Q: How does a small protein grip an exposed helix that mixes greasy side chains with charged and polar ones?

A: It has to cover the hydrophobic surface without stranding polar groups away from water. That is the problem posed by this ADF-H domain-containing protein from sordariomyceta. Everything said here about structure and binding is computed, not measured.

Q: The target sequence is: MLGCHHPSAMNGLDAPEIAAAYEAVRSDKDTTNWLLVSHAAGSGQKLTLSRTGSGGVAELSSALDDAQVQYGYARVEYANDKESRRVKFVLVVWIGEGTGVMRKARVSVESGDVKRALAHHSIAVTASDRADLDEGDLVARLRKVGGADYNGGRG

The starting binder, a 92-residue minibinder and our first incumbent, is: EEFNFEPGYRVRLTEDGELIINMNEKIKKKFKKELKEEITEEKIKEFKRLKKKGKITITIDGNEIRLKVAPGISFLYFLPVFIYEFLAHLNQ

Predicted starting complex, target first:
């Protein structure tokens, strides 16, 4: 009886398809470079894998819905210098402007669950406007984080 | 981590696992409008039962509510009830 009437602490985040998509985005051998987690229709609390893609942050940004809270996870590749490239991972907490206050209130707890499930990321960005997800701006932020990670003489 | 989606609403989860919510009067009105869709008598009964058992702790001080739950209990499931209790407290 106890626990039967409580939702899972993972809110659907332990689903095999989310884990598989996460590993695909992290893999150097898979072209998948973003995933989107959304709420199941009518559920209110359950999170599901709604989409993946290979078109980068720009494609992820276009897939976001102004009426939803959604969670994106994206692989971002950029030139570190003239001869090298870096790969970093960005978590996106999307809060569509058409979302009600109860849904917004859930983000504070729900996003923590998502961050734990998609644990490897260099930055997390909370956004209500697609302009906040401009790839150039994200790369600039990633360079700042990466540039400070080791400085015992070499970066 | 702190979220500030609108003026007068802040929420953060402490390292100790405590959820802290601050609301001003404008945001409280918005919550009142939406809250009835999220609340059932069954959720309220279960919340009160768990609180009596010491598995949910709630502290209200002015515009601030502090919440802690025992392992295995979902903040998200009870969040509407937490806000409902906060708003009901302020009407006393």
């Amino acid at each position: 009886m106890l626990g039967c009437h409580h939702p899972s602490a993972m809110n659907g985040l332990d689903a095999p398809e989310i884990a598989a998509a996460y590993e695909a985005v992290r893999s150097d051998k898979d072209t998948t470079n973003w995933l989107l987690v959304s709420h199941a229709a009518g559920s209110g609390q359950k999170l599901t894998l709604s989409r993946t893609g290979s078109g980068g942050v720009a494609e992820l940004s276009s897939a976001l819905d102004d009426a939803q809270v959604q969670y994106g996870y994206a692989r971002v590749e950029y030139a570190n210098d003239k001869e090298s490239r870096r790969v970093k991972f960005v978590l996106v907490v999307w809060i569509g402007e058409g979302t009600g206050v109860m849904r917004k209130a859930r983000v504070s707890v729900e996003s923590g669950d998502v961050k734990r499930a998609l644990a490897h990321h260099s930055i997390a960005v909370t956004a209500s406007d697609r302009a906040d997800l401009d790839e150039g701006d994200l790369v600039a932020r990633l360079r700042k984080v990466g540039g400070a990670d080791y400085n015992g003489g070499r970066g | 981590e702190e979220f500030n989606f609108e003026p007068g609403y802040r929420v953060r989860l402490t390292e100790d696992g405590e959820l802290i919510i601050n609301m001003n009067e404008k945001i409280k009105k918005k919550f009142k409008k939406e809250l009835k869709e999220e609340i059932t008598e069954e959720k309220i009964k279960e919340f009160k039962r768990l609180k009596k058992k010491g598995k949910i702790t709630i502290t209200i001080d002015g515009n601030e509510i502090r919440l802690k739950v025992a392992p295995g209990i979902s903040f998200l499931y009870f969040l509407p009830v937490f806000i409902y209790e906060f708003l009901a407290h302020l009407n006393q």

Is mutating the binder with F31K/E34L predicted to be favourable or unfavourable for binding?

A: Strongly unfavourable. In the binder's first helix, Phe31 covers target Val101, Met102 and Ala105, while Glu34 hydrogen-bonds to the backbone of target Val101 and Met102, probably capping that helix's start. The mutant has no reliable pose. Lysine suits a greasy patch poorly and leucine cannot cap, so either could be responsible.

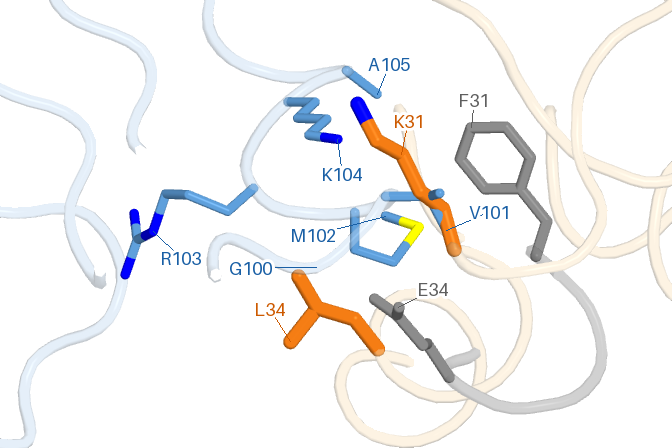
F31K/E34L overlaid on the earlier pose near target Val101, Met102 and Ala105, with old side chains gray, new ones orange and target residues blue. Here and below, any dashes link polar atoms that lie close in one sampled model; some don't hold up in repeat predictions, and the text doesn't count them.

Q: Is F5Y/E38R an expected upgrade or downgrade?

A: A large downgrade, with no dependable placement. Binder Phe5, in the first strand, lies against target Ile95 and Lys104. Binder Glu38, in the first helix, touches target Met102 and forms a salt bridge with Arg106. Arginine there would plausibly repel that partner, though the tyrosine's added hydroxyl may contribute.

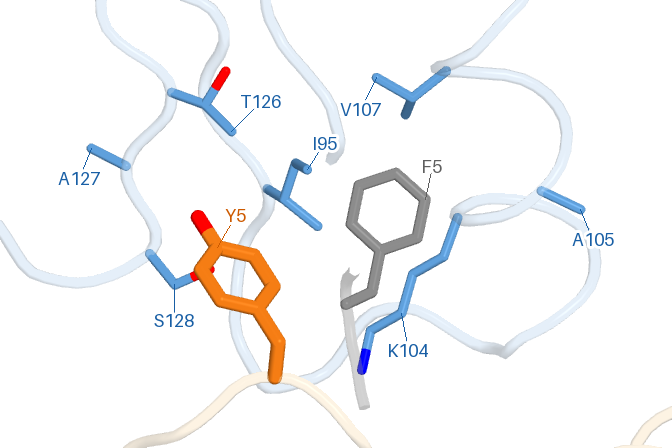
F5Y overlaid on the earlier pose near target Ile95 and Lys104.

Q: Where does F5H/R49L land relative to the incumbent?

A: On par, as predicted. Binder His5 keeps target Ile95 and trades Lys104 for Thr126, so a smaller, more polar ring seems tolerated. Position 49, in the binder's second helix, makes no lasting contact either way.

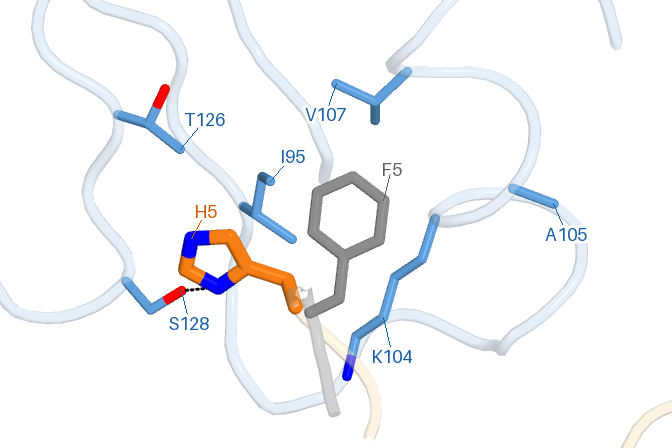
F5H beside target Ile95, Lys104 and Thr126.

Q: With E34I/F78Y, does the modelled binder become less sticky?

A: Yes, far less, and its pose becomes uncertain. Binder Phe78, in the third helix, had no stable target contact. Suspicion falls more on isoleucine, which lacks the carboxylate binder Glu34 offers the target backbone.

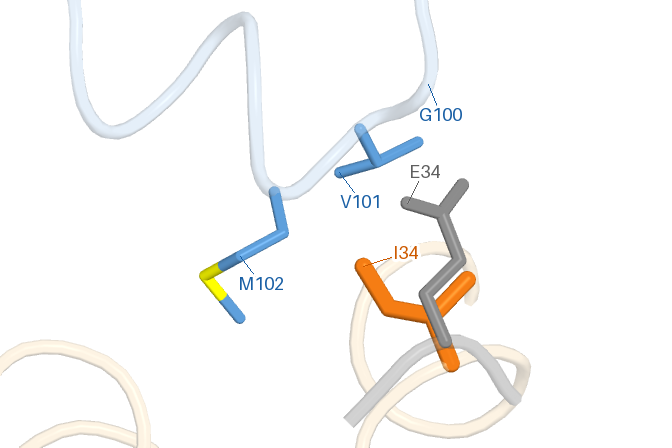
E34I beside target Gly100, Val101 and Met102.

Q: Is E34D/K43F favourable or unfavourable?

A: Unfavourable in the prediction, with no trustworthy pose. Aspartate keeps the charge but is one carbon shorter, so it may struggle to reach the target backbone. Binder Lys43, in the second helix, only grazed target Gln45, but its replacement cannot be cleared of blame.

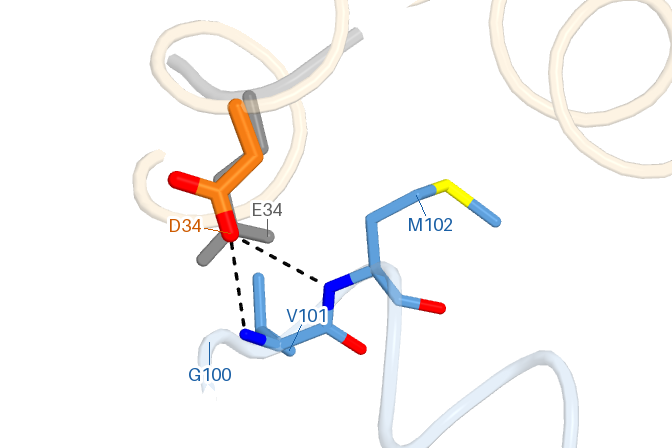
E34D beside target Gly100, Val101 and Met102.

Q: Is L19I/F31W an upgrade or a downgrade?

A: A steep predicted downgrade. Binder Leu19, in the third strand, rests on target Val109, and binder Phe31 on the patch around Met102. Both replacements remain hydrophobic, yet no convincing pose emerges. Shape may matter, since isoleucine branches nearer the backbone and tryptophan is bulkier.

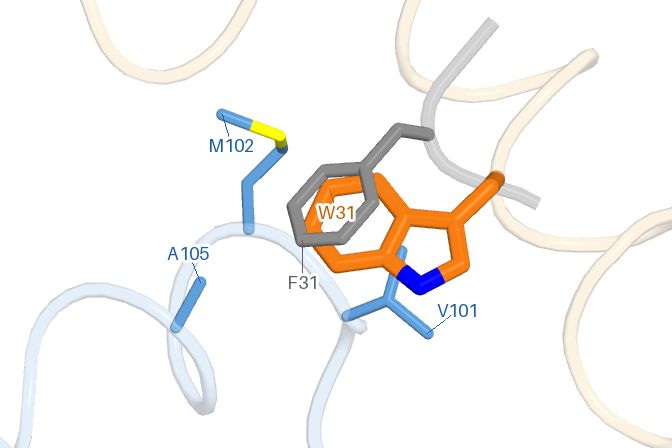
F31W beside target Val101, Met102 and Ala105.

Q: Where does V11L/Y77S land?

A: About level in predicted binding. In the binder's second strand, Leu11 keeps valine's contact with target Ser108 and reaches Ala105. In its third helix, Ser77 gives up tyrosine's glancing touch on target Gln45. These small shifts bring no clear net benefit.

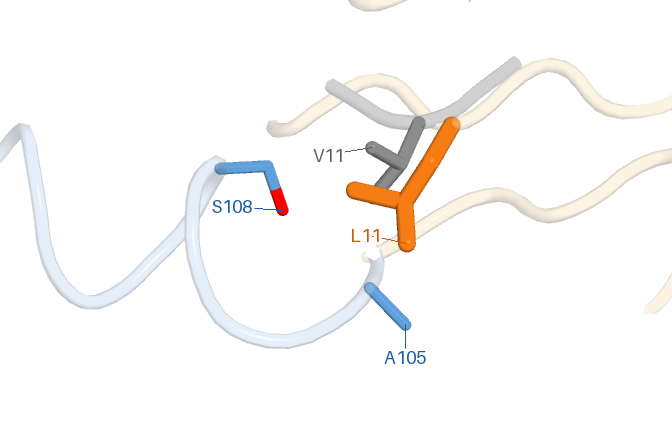
V11L beside target Ala105 and Ser108.

Q: Does E34L/E38R make the binder less sticky?

A: Yes, it is predicted to be much less sticky, with no settled pose. The binder loses both the acid meeting the target backbone and the acid paired with target Arg106. Their separate costs cannot be told apart.

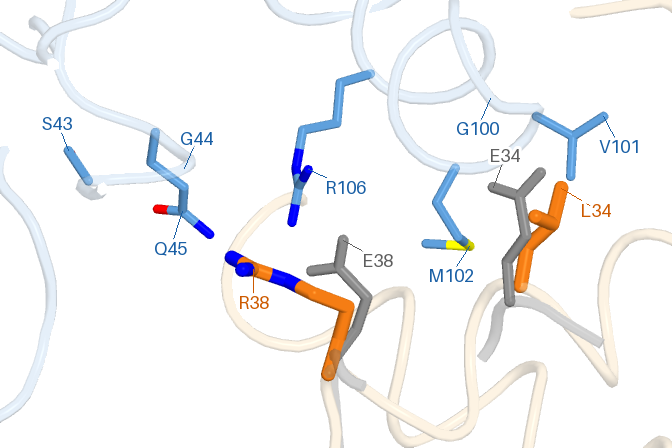
E34L/E38R overlaid on the earlier pose near target Val101, Met102 and Arg106.

Q: Is F3Y/Y9L favourable or unfavourable?

A: Strongly favourable by prediction, and it becomes the incumbent. In the binder's first strand, Tyr3 retains phenylalanine's contacts with target Val107 and Ser108, adds Ile95 and Thr126, and hydrogen-bonds to Ser111. In the second strand, Leu9 meets target Val101 where tyrosine met Ala105. Binder Val11 now leans on target Ala105, exchanging its packing against Ser108 for a backbone hydrogen bond to it. The sheet seems better seated, though neither mutation can take sole credit.

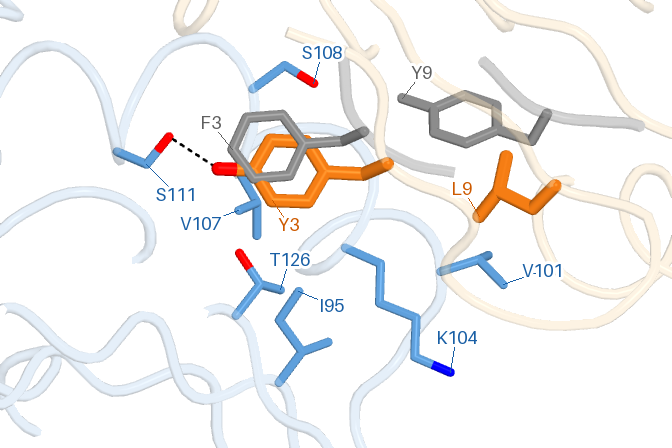
F3Y/Y9L among target Val101, Val107, Ser108, Ser111 and Thr126.

Q: Is Y77L/I83A an upgrade or a downgrade?

A: A large computed downgrade. Binder Leu77 skims target Gln45 just as tyrosine did. Further along the third helix, Ala83 loses isoleucine's hold on target Met102. Binder Leu79 also leaves that methionine, although Glu34 gains contact with it. Thinner hydrophobic cover around it is the likely cost.

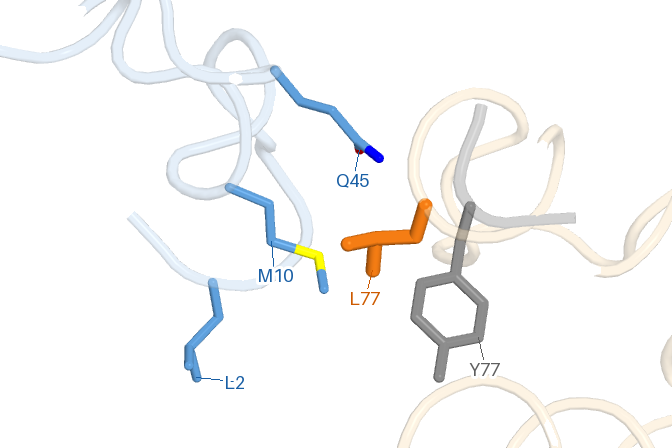
Y77L near target Leu2, Met10 and Gln45.

Q: Where does E34K/L76I land?

A: Far below the incumbent in the prediction, without a credible pose. Lysine puts a positive charge where the start of the target helix should prefer a negative one. Binder Leu76, in the third helix, nestled against target Arg106, Val109 and Glu110, where isoleucine's branching may fit poorly.

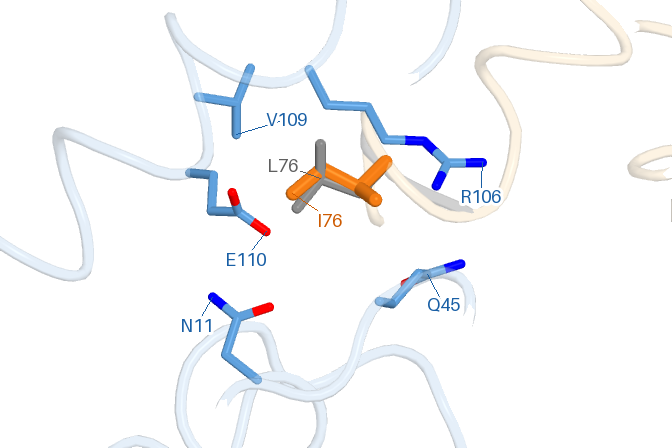
L76I beside target Arg106, Val109 and Glu110.

Q: Does L19E/L35F make the binder less sticky?

A: Yes, much less as modelled, and its placement is unresolved. Binder Leu19 covered target Val109, an awkward neighbour for a charge. Binder Leu35, in the first helix, touched target Met102, where a rigid ring might crowd the interface.

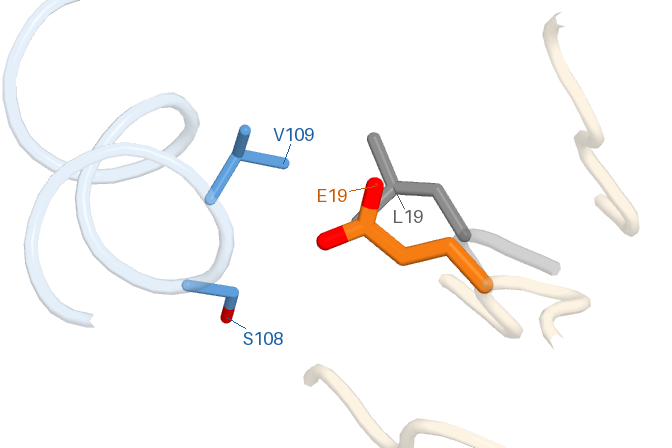
L19E overlaid on the earlier pose near target Ser108 and Val109.

Q: Is K30Y/L35E favourable or unfavourable?

A: Strongly unfavourable in the model. In the binder's first helix, Lys30 lay against target Val101, which Tyr30 merely brushes. Binder Glu35 keeps leucine's contact with target Met102, adds Gly100, and hydrogen-bonds to the backbone of Val101, Met102 and Arg103. But binder Glu6 loses its salt bridge to target Lys104, binder Leu9 moves from target Val101 to Lys104, and binder Val11 loses its bond to target Ser108. The new hydrogen bonds apparently come at the expense of the sheet's fit.

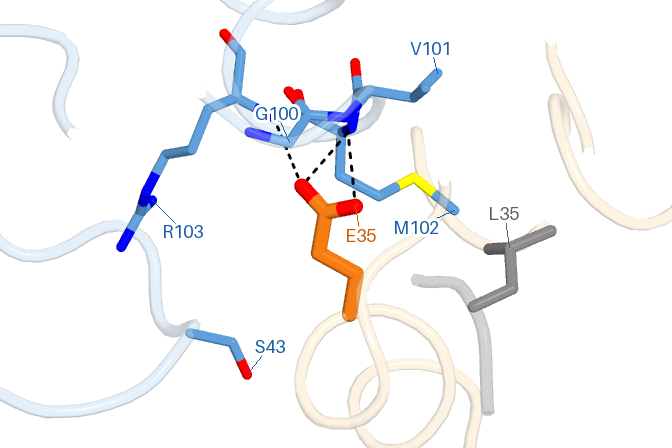
L35E beside target Gly100 through Arg103, with the old binder overlaid on the new pose.

Q: Is F5L/V11S an upgrade or a downgrade?

A: A predicted upgrade, and the new incumbent. Binder Leu5 keeps target Lys104 and Val107 but releases Ile95, as does binder Tyr3. Binder Ser11 gives up target Ala105, keeps the backbone bond to Ser108 and adds another hydrogen bond to it, a sensible pairing of small polar residues. Elsewhere, binder Ser74, Tyr77 and Phe78 pick up the target's N-terminal loop at Gly3 and His5. The gain cannot be assigned to either mutation alone.

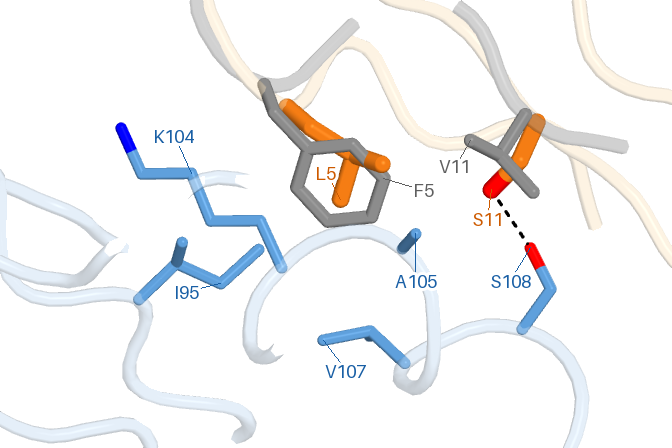
F5L/V11S among target Ile95, Lys104, Ala105, Val107 and Ser108.

Q: Where does E6Q/Y77K land?

A: On par in predicted binding, so the incumbent stays. In the binder's first strand, Gln6 replaces the salt bridge to target Lys104 with a hydrogen bond and packing. Binder Lys77 loses tyrosine's contacts with target Leu2 and Gly3 and only grazes Gln45. Binder Tyr3 gains a bond to target Lys115, while binder Leu35, Glu38 and Ser74 lose their links to target Met102, Arg106 and His5, respectively. The contacts do not explain why those losses cost so little.

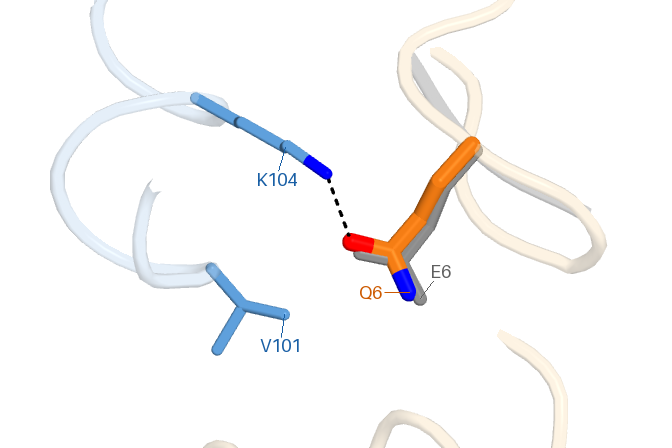
E6Q beside target Val101 and Lys104.

Q: Does L9I/P80W make the binder less sticky?

A: Yes, far less by prediction. Binder Ile9 loses leucine's contact with target Val101. In the binder's third helix, Trp80 touches target Met102 as proline did, but is much bulkier. The changes at binder Tyr3, Leu35, Glu38 and Ser74 match those in the previous, neutral mutant, so the lost Val101 contact or crowding by tryptophan is a likelier cause.

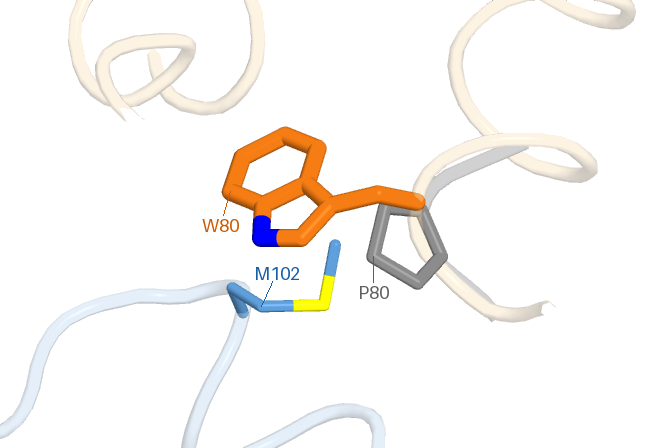
P80W beside target Met102.

Q: Which design is best overall?

A: The one carrying F3Y/F5L/Y9L/V11S, predicted to bind far better than the start, with a confidently modelled interface.

Its sequence is: EEYNLEPGLRSRLTEDGELIINMNEKIKKKFKKELKEEITEEKIKEFKRLKKKGKITITIDGNEIRLKVAPGISFLYFLPVFIYEFLAHLNQ

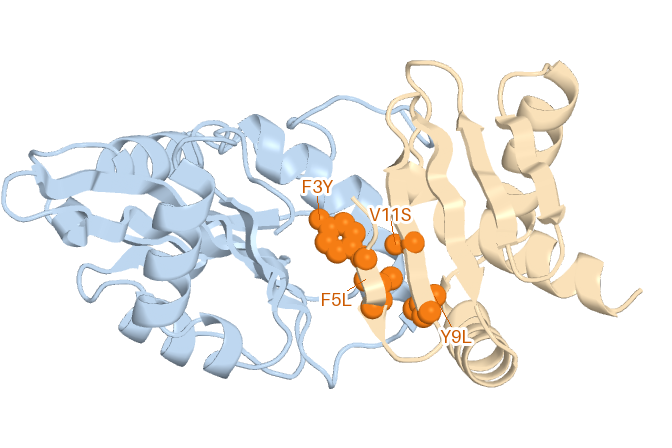
The final complex, with the target pale blue, the binder pale orange and side chains that differ from the start as orange spheres.

Q: What does this target want from a binder?

A: The predictions favour hydrophobic cover along its helix. Binder Phe31, Leu35, Leu79, Pro80 and Ile83 surround target Met102, binder Leu9 meets target Val101, and binder Leu19, Phe75 and Leu76 cover target Val109. They also favour well-placed polar partners: binder Glu34 at the start of the target helix, binder Tyr3 at target Ser111, and binder Ser11 at target Ser108, accompanied by the compact Leu5. Binder positions 6 and 77 appear more forgiving.

Mutations came in pairs, so the cautions are inferences. The predictions argue against replacing binder Glu34, reversing the charge at 38, putting charges at 19, 31 or 35, enlarging 31 or 80, shrinking 83, or exchanging leucine for isoleucine at 9, 19 or 76.